Designing an antibody against the VdtX carrier domain

The target was the carrier domain of the highly reducing polyketide synthase VdtX from Byssochlamys spectabilis: PSATQFVSLEIARWVFDLLMKPVDDDSEIDLSRSLVDVGLDSLAAVEMRSWLKSSLGLDISVLEIMASPSLAAMGEHVIREL

The starting antibody Fv, numbered sequentially along each chain, was: VH: QVQLVQSGAEVKKPGASVKVSCKASGYTFTSYPIEWVRQAPRQGLEWMGEIIVVLDFTRLNQKFKDRVTMTRDTSTSTVYMELSSLRSEDTAVYYCARARHNQPADYWGQGTLVTVSS VL: DIVMTQTPLSLSVTPGQPASISCRSSQSLQDSRANIPLYWYLHKPGQPPQLLIYEVSNRFSGVPDRFSGSGSGTDFTLKISRVEAEDVGVYYCMQGLQIPRTFGGGTKVEIK

A model of the two together, with the target as the first chain:
């Protein structure tokens, strides 16, 4: 998988685990959906910001997370900041 | 079948460096992180760090941060762990293991004994 | 770092009898997500460690059903309902919540 695809899927899995909406495999994940569409709210975005900082050393703001147009775009953003 | 094959045993003097290889087969190399765990004689297991292969990104136990380097070669499906400034307490068996992000290691290499002695 | 404390340090068991190993973490392993990253490994001399239990209670593929895990918060237990000769080795718990990942000190299980 591409680096962007890998990160996008990890973000998606993290969100689904947080929201108690687990998926069986990656093929069920639609990366074109926005984080807000999958159910991410501002409190969860604070959690995601913390997770990205601890996991990858990235400090992406809550506003940037909430404004991302899709899971795929979020993955691209993360890869650019690495 | 998933397999991780490590390089052979090494004997080193204090102050030297050692580089252990871990060759992966039986799965898509870039889909899984590789982590390193060691065990000194009569001691428990100690996590050293991991490399997220597709990203070439490492997360290290701070204890080793200045002395350990993890690299990968996607053309040979091989990960390397280099430990520098060796001390006698670095004598241990070093294992590589395949993990998925936020999941425990499921398949392990056979281990590489590194002996540091004067 | 999260300290993982195992008891007992060693256990000598008559074949066919149960065994129980305790693991305590220095802080709760539960975060805002549902999964609790507490794992159990068996390490036999001359072999690499093998995964037995992931996320407290789930048996890894190929692990006999005589192995079971339980617990929450800071207190976790591995049970072997009927110890067999092939179960001899050192058992480790491990937390996956924080970097560095940390193992318990190990529990040696042997047959008497």
């Amino acid at each position: 998988p591409s680096a962007t695809q890998f990160v996008s899927l990890e973000i998606a899995r993290w969100v689904f685990d947080l929201l108690m909406k687990p998926v069986d495999d990656d093929s069920e994940i639609d990366l074109s959906r926005s984080l807000v569409d999958v159910g991410l709210d501002s409190l969860a975005a604070v959690e995601m910001r913390s997770w990205l900082k601890s996991s990858l050393g990235l400090d992406i703001s809550v506003l940037e997370i909430m404004a991302s147009p899709s899971l795929a775009a979020m993955g691209e953003h993360v890869i650019r900041e690495l | 079948q998933v397999q991780l094959v490590q390089s052979g045993a090494e004997v080193k003097k204090p102050g030297a460096s050692v580089k252990v290889s871990c060759k992966a087969s039986g799965y898509t190399f870039t889909s899984y992180p590789i982590e390193w765990v060691r065990q000194a004689p009569r001691q428990g297991l100690e996590w050293m760090g991991e490399i997220i292969v597709v990203l070439d990104f490492t997360r290290l136990n701070q204890k080793f941060k200045d002395r350990v380097t993890m690299t990968r070669d996607t053309s040979t499906s091989t990960v390397y762990m280099e430990l520098s400034s060796l001390r006698s307490e670095d004598t241990a068996v070093y294992y590589c293991a395949r993990a998925r992000h936020n999941q425990p290691a499921d398949y392990w290499g056979q281990g590489t004994l590194v002996t540091v002695s004067s | 770092d999260i300290v993982m404390t195992q008891t007992p340090l060693s256990l000598s068991v008559t074949p066919g009898q149960p065994a129980s190993i305790s693991c305590r973490s220095s802080q709760s392993l539960q975060d805002s997500r549902a999964n609790i990253p507490l794992y159990w490994y068996l390490h036999k001399p001359g072999q690499p460690p093998q995964l037995l239990i992931y996320e407290v209670s789930n048996r890894f593929s190929g692990v006999p059903d005589r192995f079971s895990g339980s617990g929450s918060g800071t207190d976790f237990t591995l049970k072997i309902s009927r110890v067999e000769a092939e179960d001899v080795g050192v058992y480790y718990c491990m937390q996956g919540l924080q970097i560095p990942r940390t193992f318990g000190g190990g529990t040696k299980v042997e047959i008497k």

All structures and binding outcomes here were predicted from modeled complexes, not measured.

The first step swapped heavy-chain Ile52 to Leu and Val54 to Tyr in CDR-H2. Both original residues rested against target Phe6, and Val54 also met target Ala3. With these swaps, predicted binding went down sharply. No reliable pose emerged, though crowding around Phe6 was a plausible cause.

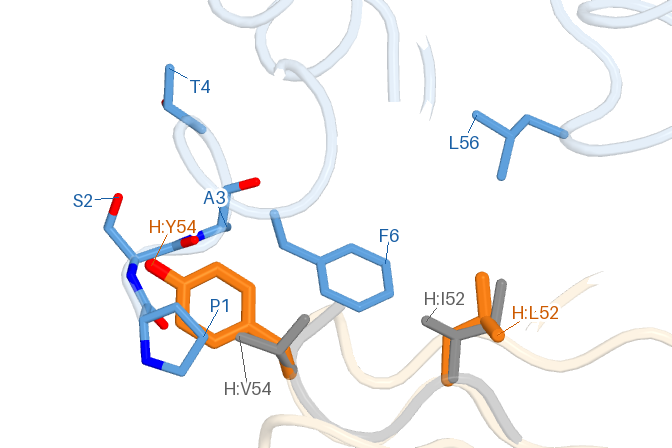
Heavy-chain Ile52 to Leu and Val54 to Tyr, overlaid on the earlier pose near target Ala3 and Phe6, with old side chains gray, new ones orange and target residues blue. In every panel, a dashed line is a polar contact in that particular model; the description keeps to bonds found in a majority of the models.

Step two changed light-chain Ser32, a CDR-L1 residue hydrogen-bonded to target Glu47, to Asp. The variant was predicted to bind more loosely than the parent sequence, the best design so far. Its pose was uncertain, but the neighboring negative charges may have repelled each other.

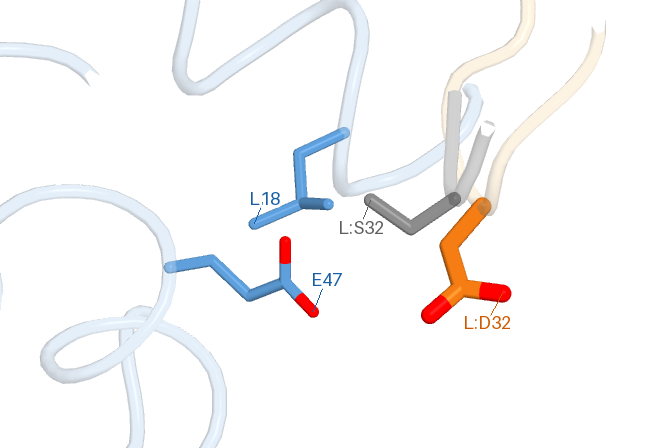
Light-chain Ser32 to Asp, near target Leu18 and Glu47.

Step three paired light-chain Ser32 to Pro with heavy-chain Ser31 to Tyr, at a CDR-H1 position that grazed target Pro1 and Phe6. In the model, this looked like a far worse binder than the parent sequence. Without a dependable pose, contacts could not explain why.

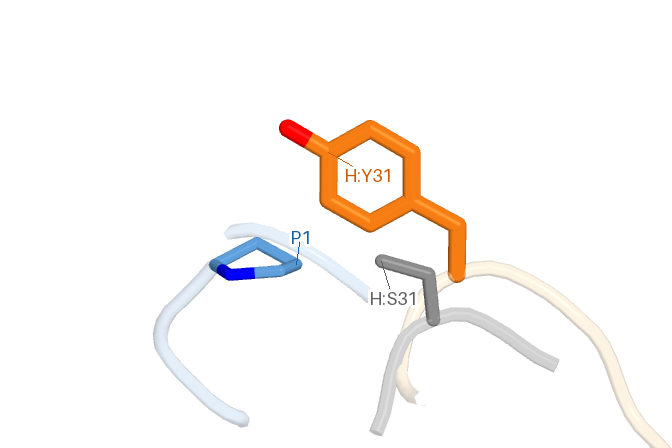
Heavy-chain Ser31 to Tyr, near target Pro1.

Step four swapped heavy-chain Val54 to Ile, Phe57 to Tyr and Arg59 to Asn, plus light-chain Asn35 to Gly. On the target, Val54 had touched Ala3 and Phe6, Phe57 had met Leu56 and Leu82, Arg59 had met Ser55, and Asn35 had brushed Asp17. Predicted target engagement was greatly reduced. The pose was unresolved, and no single swap could be blamed.

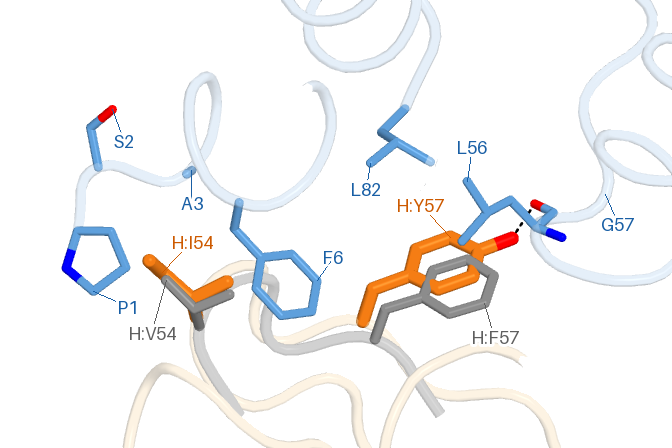
Heavy-chain Val54 to Ile and Phe57 to Tyr, near target Ala3, Phe6, Leu56 and Leu82.

Step five changed heavy-chain His101, a CDR-H3 residue hydrogen-bonded to target Glu10, to Leu, and light-chain Asn35, beside target Asp17, to Lys. The change helped predicted binding, and both swaps entered the parent sequence. Leu101 lay against target Phe6 and Glu10, while Lys35 made a backbone hydrogen bond to target Asp17 and a salt bridge with Asp24. Either nonpolar packing or charge pairing could have accounted for the gain.

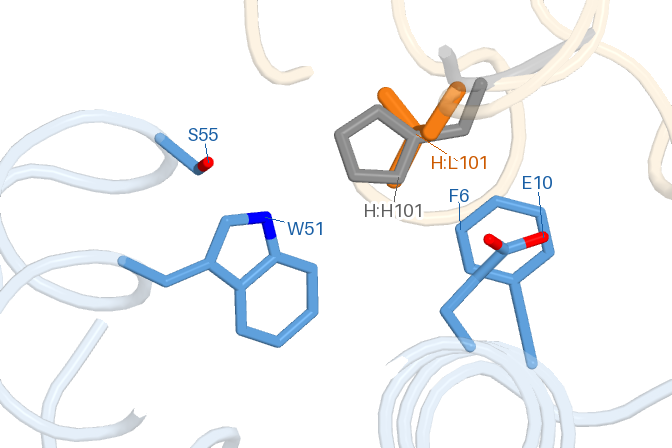
Heavy-chain His101 to Leu, near target Phe6, Glu10 and Trp51.

Step six swapped heavy-chain Val54, against target Ala3 and Phe6, to Leu. Once it was made, the modeled interaction was undermined. Leucine kept those partners, but heavy-chain Pro33 lost contact with Phe6, suggesting little room for extra bulk.

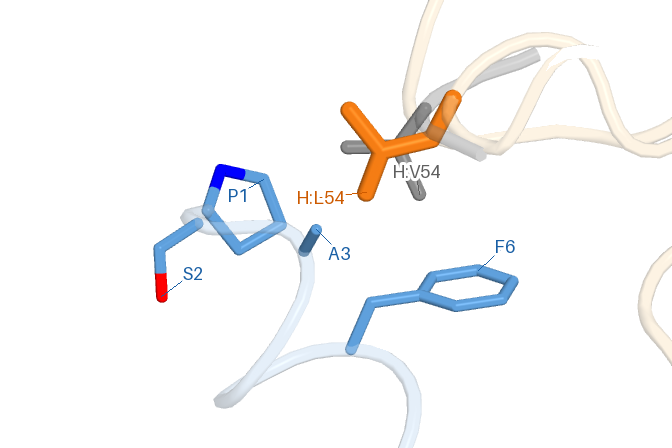
Heavy-chain Val54 to Leu, near target Ala3 and Phe6.

Step seven changed light-chain Ser32, still hydrogen-bonded to target Glu47, to Leu. Predicted binding stayed about level, and the swap was not kept. Packing against Glu47 replaced the hydrogen bond, apparently an even trade.

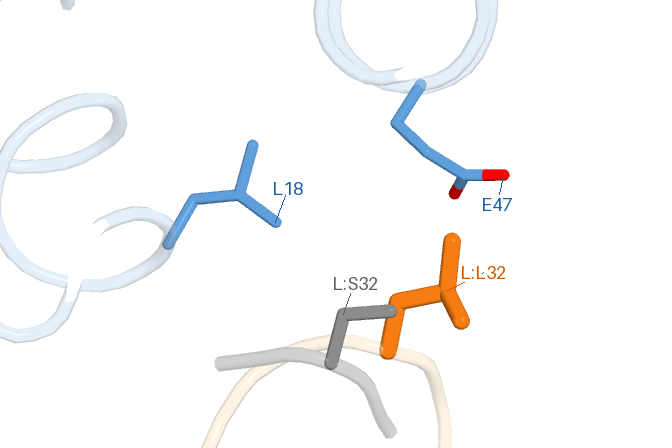
Light-chain Ser32 to Leu, near target Leu18 and Glu47.

Step eight combined heavy-chain Val53 to Pro and Asn102 to Arg with light-chain Ser32 to Leu and Ala34 to Gly. Neither heavy-chain residue had a steady target partner, whereas Ala34 hydrogen-bonded through its backbone to target Asp17 and touched Met20 and Pro22. The variant was expected to bind more loosely. Arg102 formed a salt bridge with target Asp17, but Gly34 lost its hold on the target, which may have outweighed it.

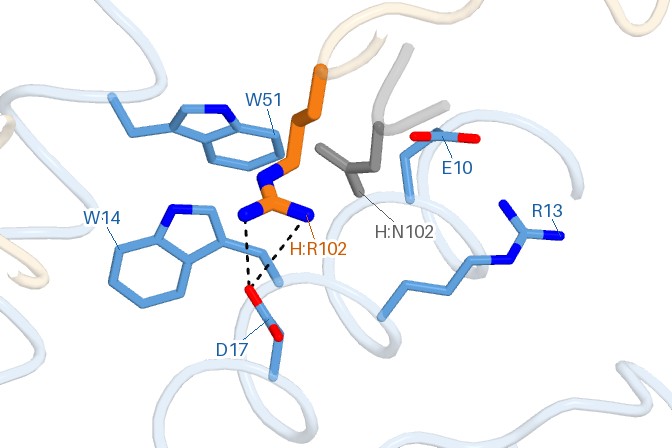
Heavy-chain Asn102 to Arg, near target Trp14, Asp17 and Trp51.

Step nine swapped heavy-chain Gln103, a CDR-H3 residue with no lasting target contact, to Arg. This looked like a better binder in the model and became the parent sequence. Arg103 formed a salt bridge with target Asp17 and the pose shifted. Heavy-chain Arg100 traded target Asp26 for Glu10, and heavy-chain Arg59 hydrogen-bonded to the target backbone at Ser54 and Ser55. The new charge pair probably anchored this arrangement.

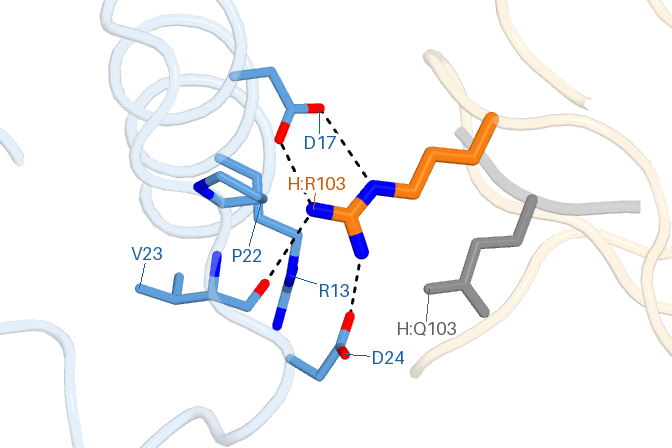
Heavy-chain Gln103 to Arg, near target Arg13, Asp17 and Asp24.

Step ten changed heavy-chain Ser31, at the fringe of target Pro1 and Phe6, to Tyr, and heavy-chain Arg100, paired with target Glu10 and lying against Arg13, to Lys. Computed engagement was greatly reduced. Tyr31 met Pro1, but the pose moved, and Lys100 lost the salt bridge while staying near the positive Arg13. That uncompensated repulsion may have contributed.

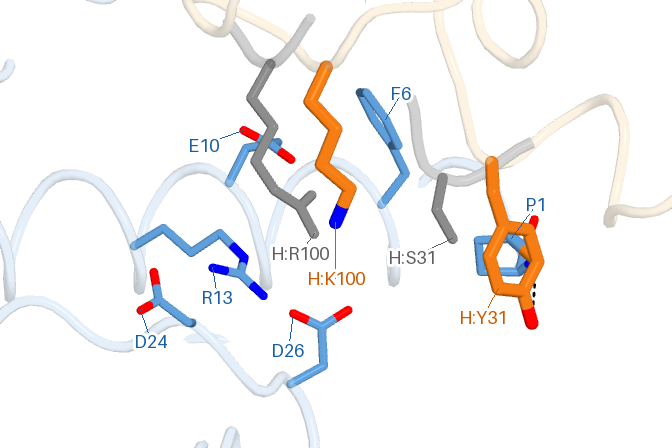
Heavy-chain Ser31 to Tyr and Arg100 to Lys, near target Pro1, Glu10 and Arg13.

Step eleven swapped heavy-chain Asn102, now against target Trp14 and Trp51, to Val, and heavy-chain Arg103, the partner of target Asp17, to Tyr. The change badly hurt predicted binding. Val102 still met the tryptophans, but Tyr103 only skimmed target Arg13, making the lost salt bridge the likelier cause.

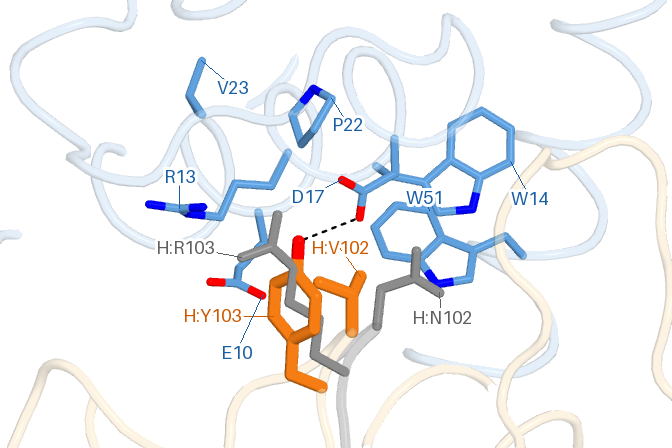
Heavy-chain Asn102 to Val and Arg103 to Tyr, near target Trp14, Asp17 and Trp51.

Step twelve changed light-chain Asp31, a CDR-L1 residue without a steady target partner, to Gln. The modeled interaction was strengthened, and the swap was carried forward. Gln31 hardly reached target Glu47, but light-chain Ser32 gained a backbone hydrogen bond to it. Removing a negative charge may have let the loop settle beside that glutamate.

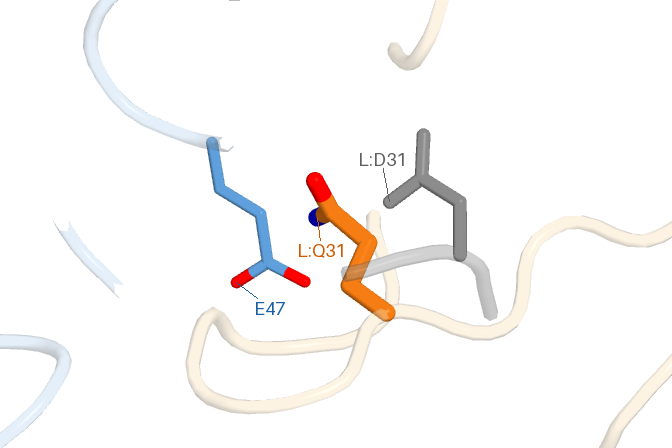
Light-chain Asp31 to Gln near target Glu47, with the old binder overlaid on the new pose.

Step thirteen swapped heavy-chain Pro33 to Val and Val53 to Pro, plus light-chain Ser32 to Leu and, in CDR-L3, Ile99 to Pro. Pro33 had touched target Phe6, Val53 had no steady partner, Ser32 bonded to target Glu47, and Ile99 grazed target Ser54. Predicted binding went up, and all four joined the parent sequence. Val33 eased away from Phe6, Leu32 kept the backbone bond, and Pro99 settled against Ser54. Heavy-chain Leu55 also gained target Phe6 and Val7, and heavy-chain Asn102 hydrogen-bonded to target Trp51. The loops may have fitted better overall, though no swap could be credited alone.

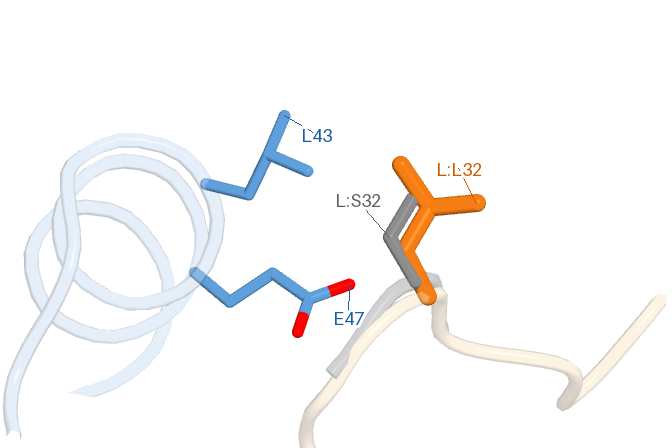
Light-chain Ser32 to Leu, near target Leu43 and Glu47.

Step fourteen changed heavy-chain Leu55, nestled against target Ala3, Phe6 and Val7, to Tyr. The variant was predicted to bind more loosely. Tyrosine kept Ala3 but left Phe6 and Val7 for target Ile79 and Leu82, suggesting that the ring fitted the original patch poorly.

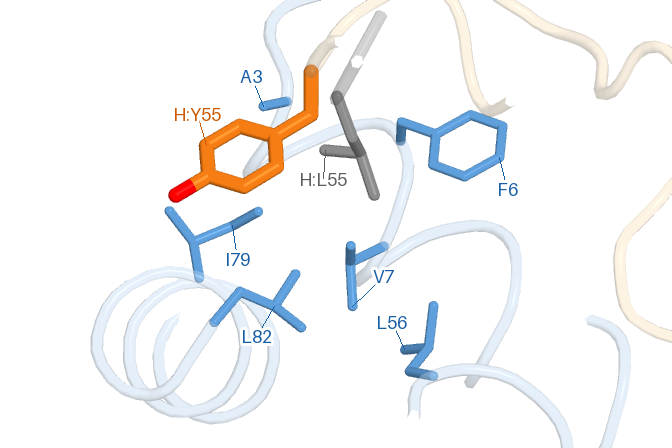
Heavy-chain Leu55 to Tyr, near target Phe6, Val7, Ile79 and Leu82.

Step fifteen swapped heavy-chain Thr30 to Val and Asn102 to Tyr, plus light-chain Gln31 to Tyr and Leu32 to Ile. Thr30 had brushed target Pro1 and Phe6, Asn102 had held target Trp14 and Trp51, and the light-chain pair sat by target Glu47. The modeled variant looked neither better nor worse than the parent sequence, which was retained. Tyr102 spread onto target Glu10, Arg13 and Asp17 but lost the hydrogen bond to Trp51. The other new residues added packing too, so broader contact was evidently not enough.

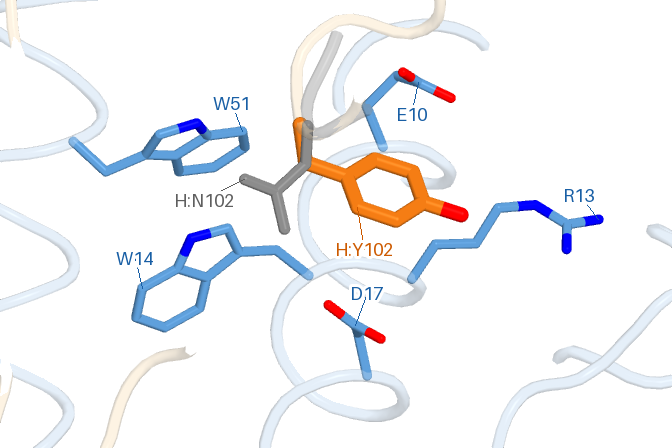
Heavy-chain Asn102 to Tyr, near target Glu10, Trp14 and Trp51.

Step sixteen changed heavy-chain Ser31 to Phe, Arg100 to Lys and Arg103 to Gly, plus light-chain Leu32 to Tyr. Their main target partners had been Pro1, Glu10, Asp17 and Glu47, respectively. Predicted engagement was reduced. Lys100 kept its salt bridge this time and Tyr32 added packing, but Gly103 offered nothing to Asp17, a likely contributor to the decline.

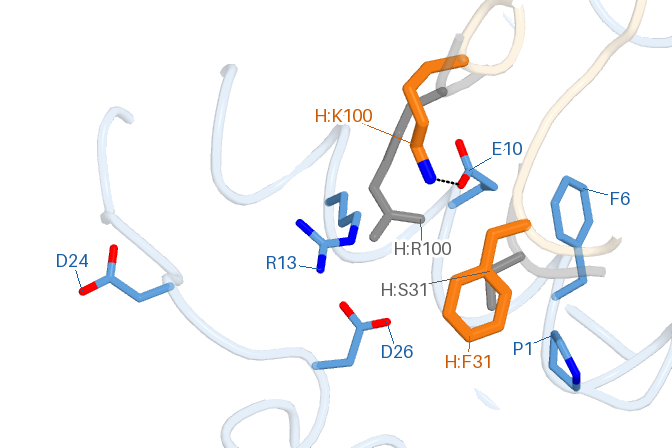
Heavy-chain Arg100 to Lys and Ser31 to Phe, near target Pro1, Glu10 and Arg13.

Step seventeen swapped heavy-chain Arg59, which touched target Ser55 and hydrogen-bonded to the Ser54 backbone, to Lys. The change was roughly neutral for predicted binding and was not kept. Lysine lost the Ser55 contact but preserved the hydrogen bond, which seemed sufficient.

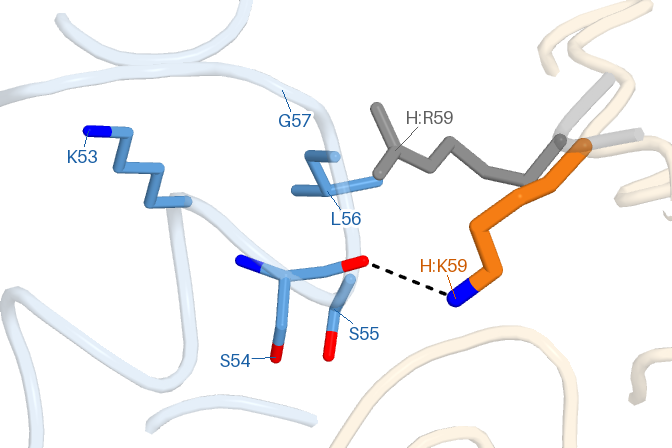
Heavy-chain Arg59 to Lys, near target Ser54 and Ser55.

Step eighteen changed heavy-chain Ser31 to Asn, Phe57 to Tyr and Leu101 to Asn, plus light-chain Lys35 to Tyr. On the target, Ser31 had touched Pro1, Phe57 had met Leu56 and Leu82, and Lys35 had met Asp17 and Leu18, while Leu101 lay among Glu10, Trp51, Ser55 and Leu56. The computed interaction was severely undermined. Asn101 retained only Glu10, whereas the other swapped positions kept their partners. Losing leucine's nonpolar packing probably mattered, though heavy-chain Arg100 also lost its salt bridge and light-chain Leu32 its backbone hydrogen bond.

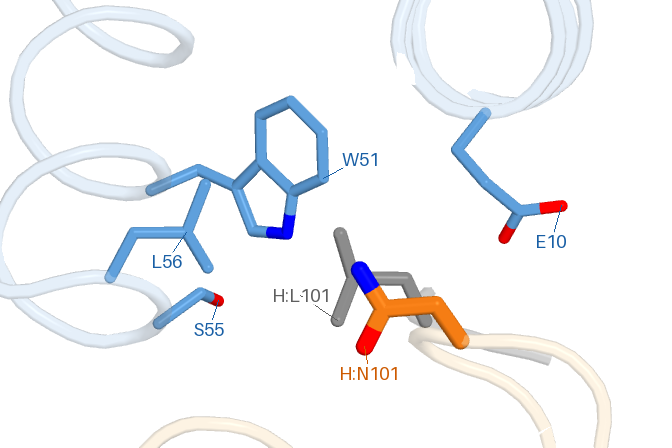
Heavy-chain Leu101 to Asn, near target Glu10, Trp51, Ser55 and Leu56.

The best design came from step thirteen, with a confidently modeled interface and far better predicted binding than the start. It carried heavy-chain Val33, Pro53, Leu101 and Arg103, and light-chain Gln31, Leu32, Lys35 and Pro99: VH: QVQLVQSGAEVKKPGASVKVSCKASGYTFTSYVIEWVRQAPRQGLEWMGEIIPVLDFTRLNQKFKDRVTMTRDTSTSTVYMELSSLRSEDTAVYYCARARLNRPADYWGQGTLVTVSS VL: DIVMTQTPLSLSVTPGQPASISCRSSQSLQQLRAKIPLYWYLHKPGQPPQLLIYEVSNRFSGVPDRFSGSGSGTDFTLKISRVEAEDVGVYYCMQGLQPPRTFGGGTKVEIK

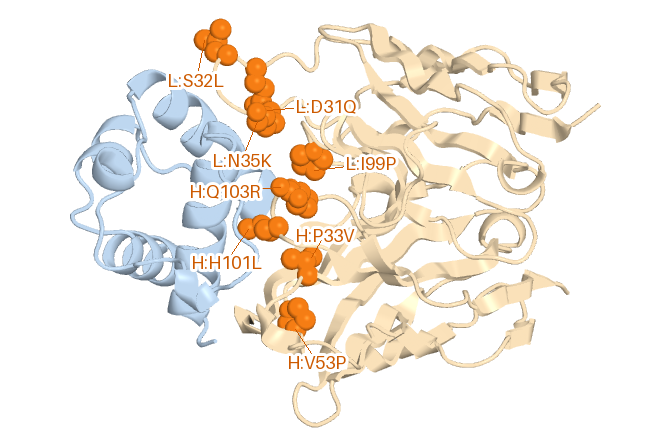
The final complex, with the target pale blue, the binder pale orange and side chains that differ from the start as orange spheres.

The predictions favored closely fitted nonpolar side chains on the heavy chain: Ile52, Val54 and Leu55 over the target patch of Ala3, Phe6 and Val7, Phe57 against target Leu56 and Leu82, and Leu101 beside target Trp51. They also favored positive charge facing the target's acids, with heavy-chain Arg103 on Asp17, heavy-chain Arg100 on Glu10 and light-chain Arg33 on Asp41. Either Arg or Lys served at heavy-chain position 59, and CDR-L1 held target Glu47 largely through its backbone, accepting Ser or Leu at light-chain position 32.

The clearest things to avoid, by these predictions, were extra bulk at heavy-chain positions 54 and 55 and acidic residues at light-chain positions 31 and 32. Aromatics at heavy-chain position 31, Lys at 100, Asn at 101 and the loss of Arg103 also accompanied weaker predicted binding, though always alongside other swaps.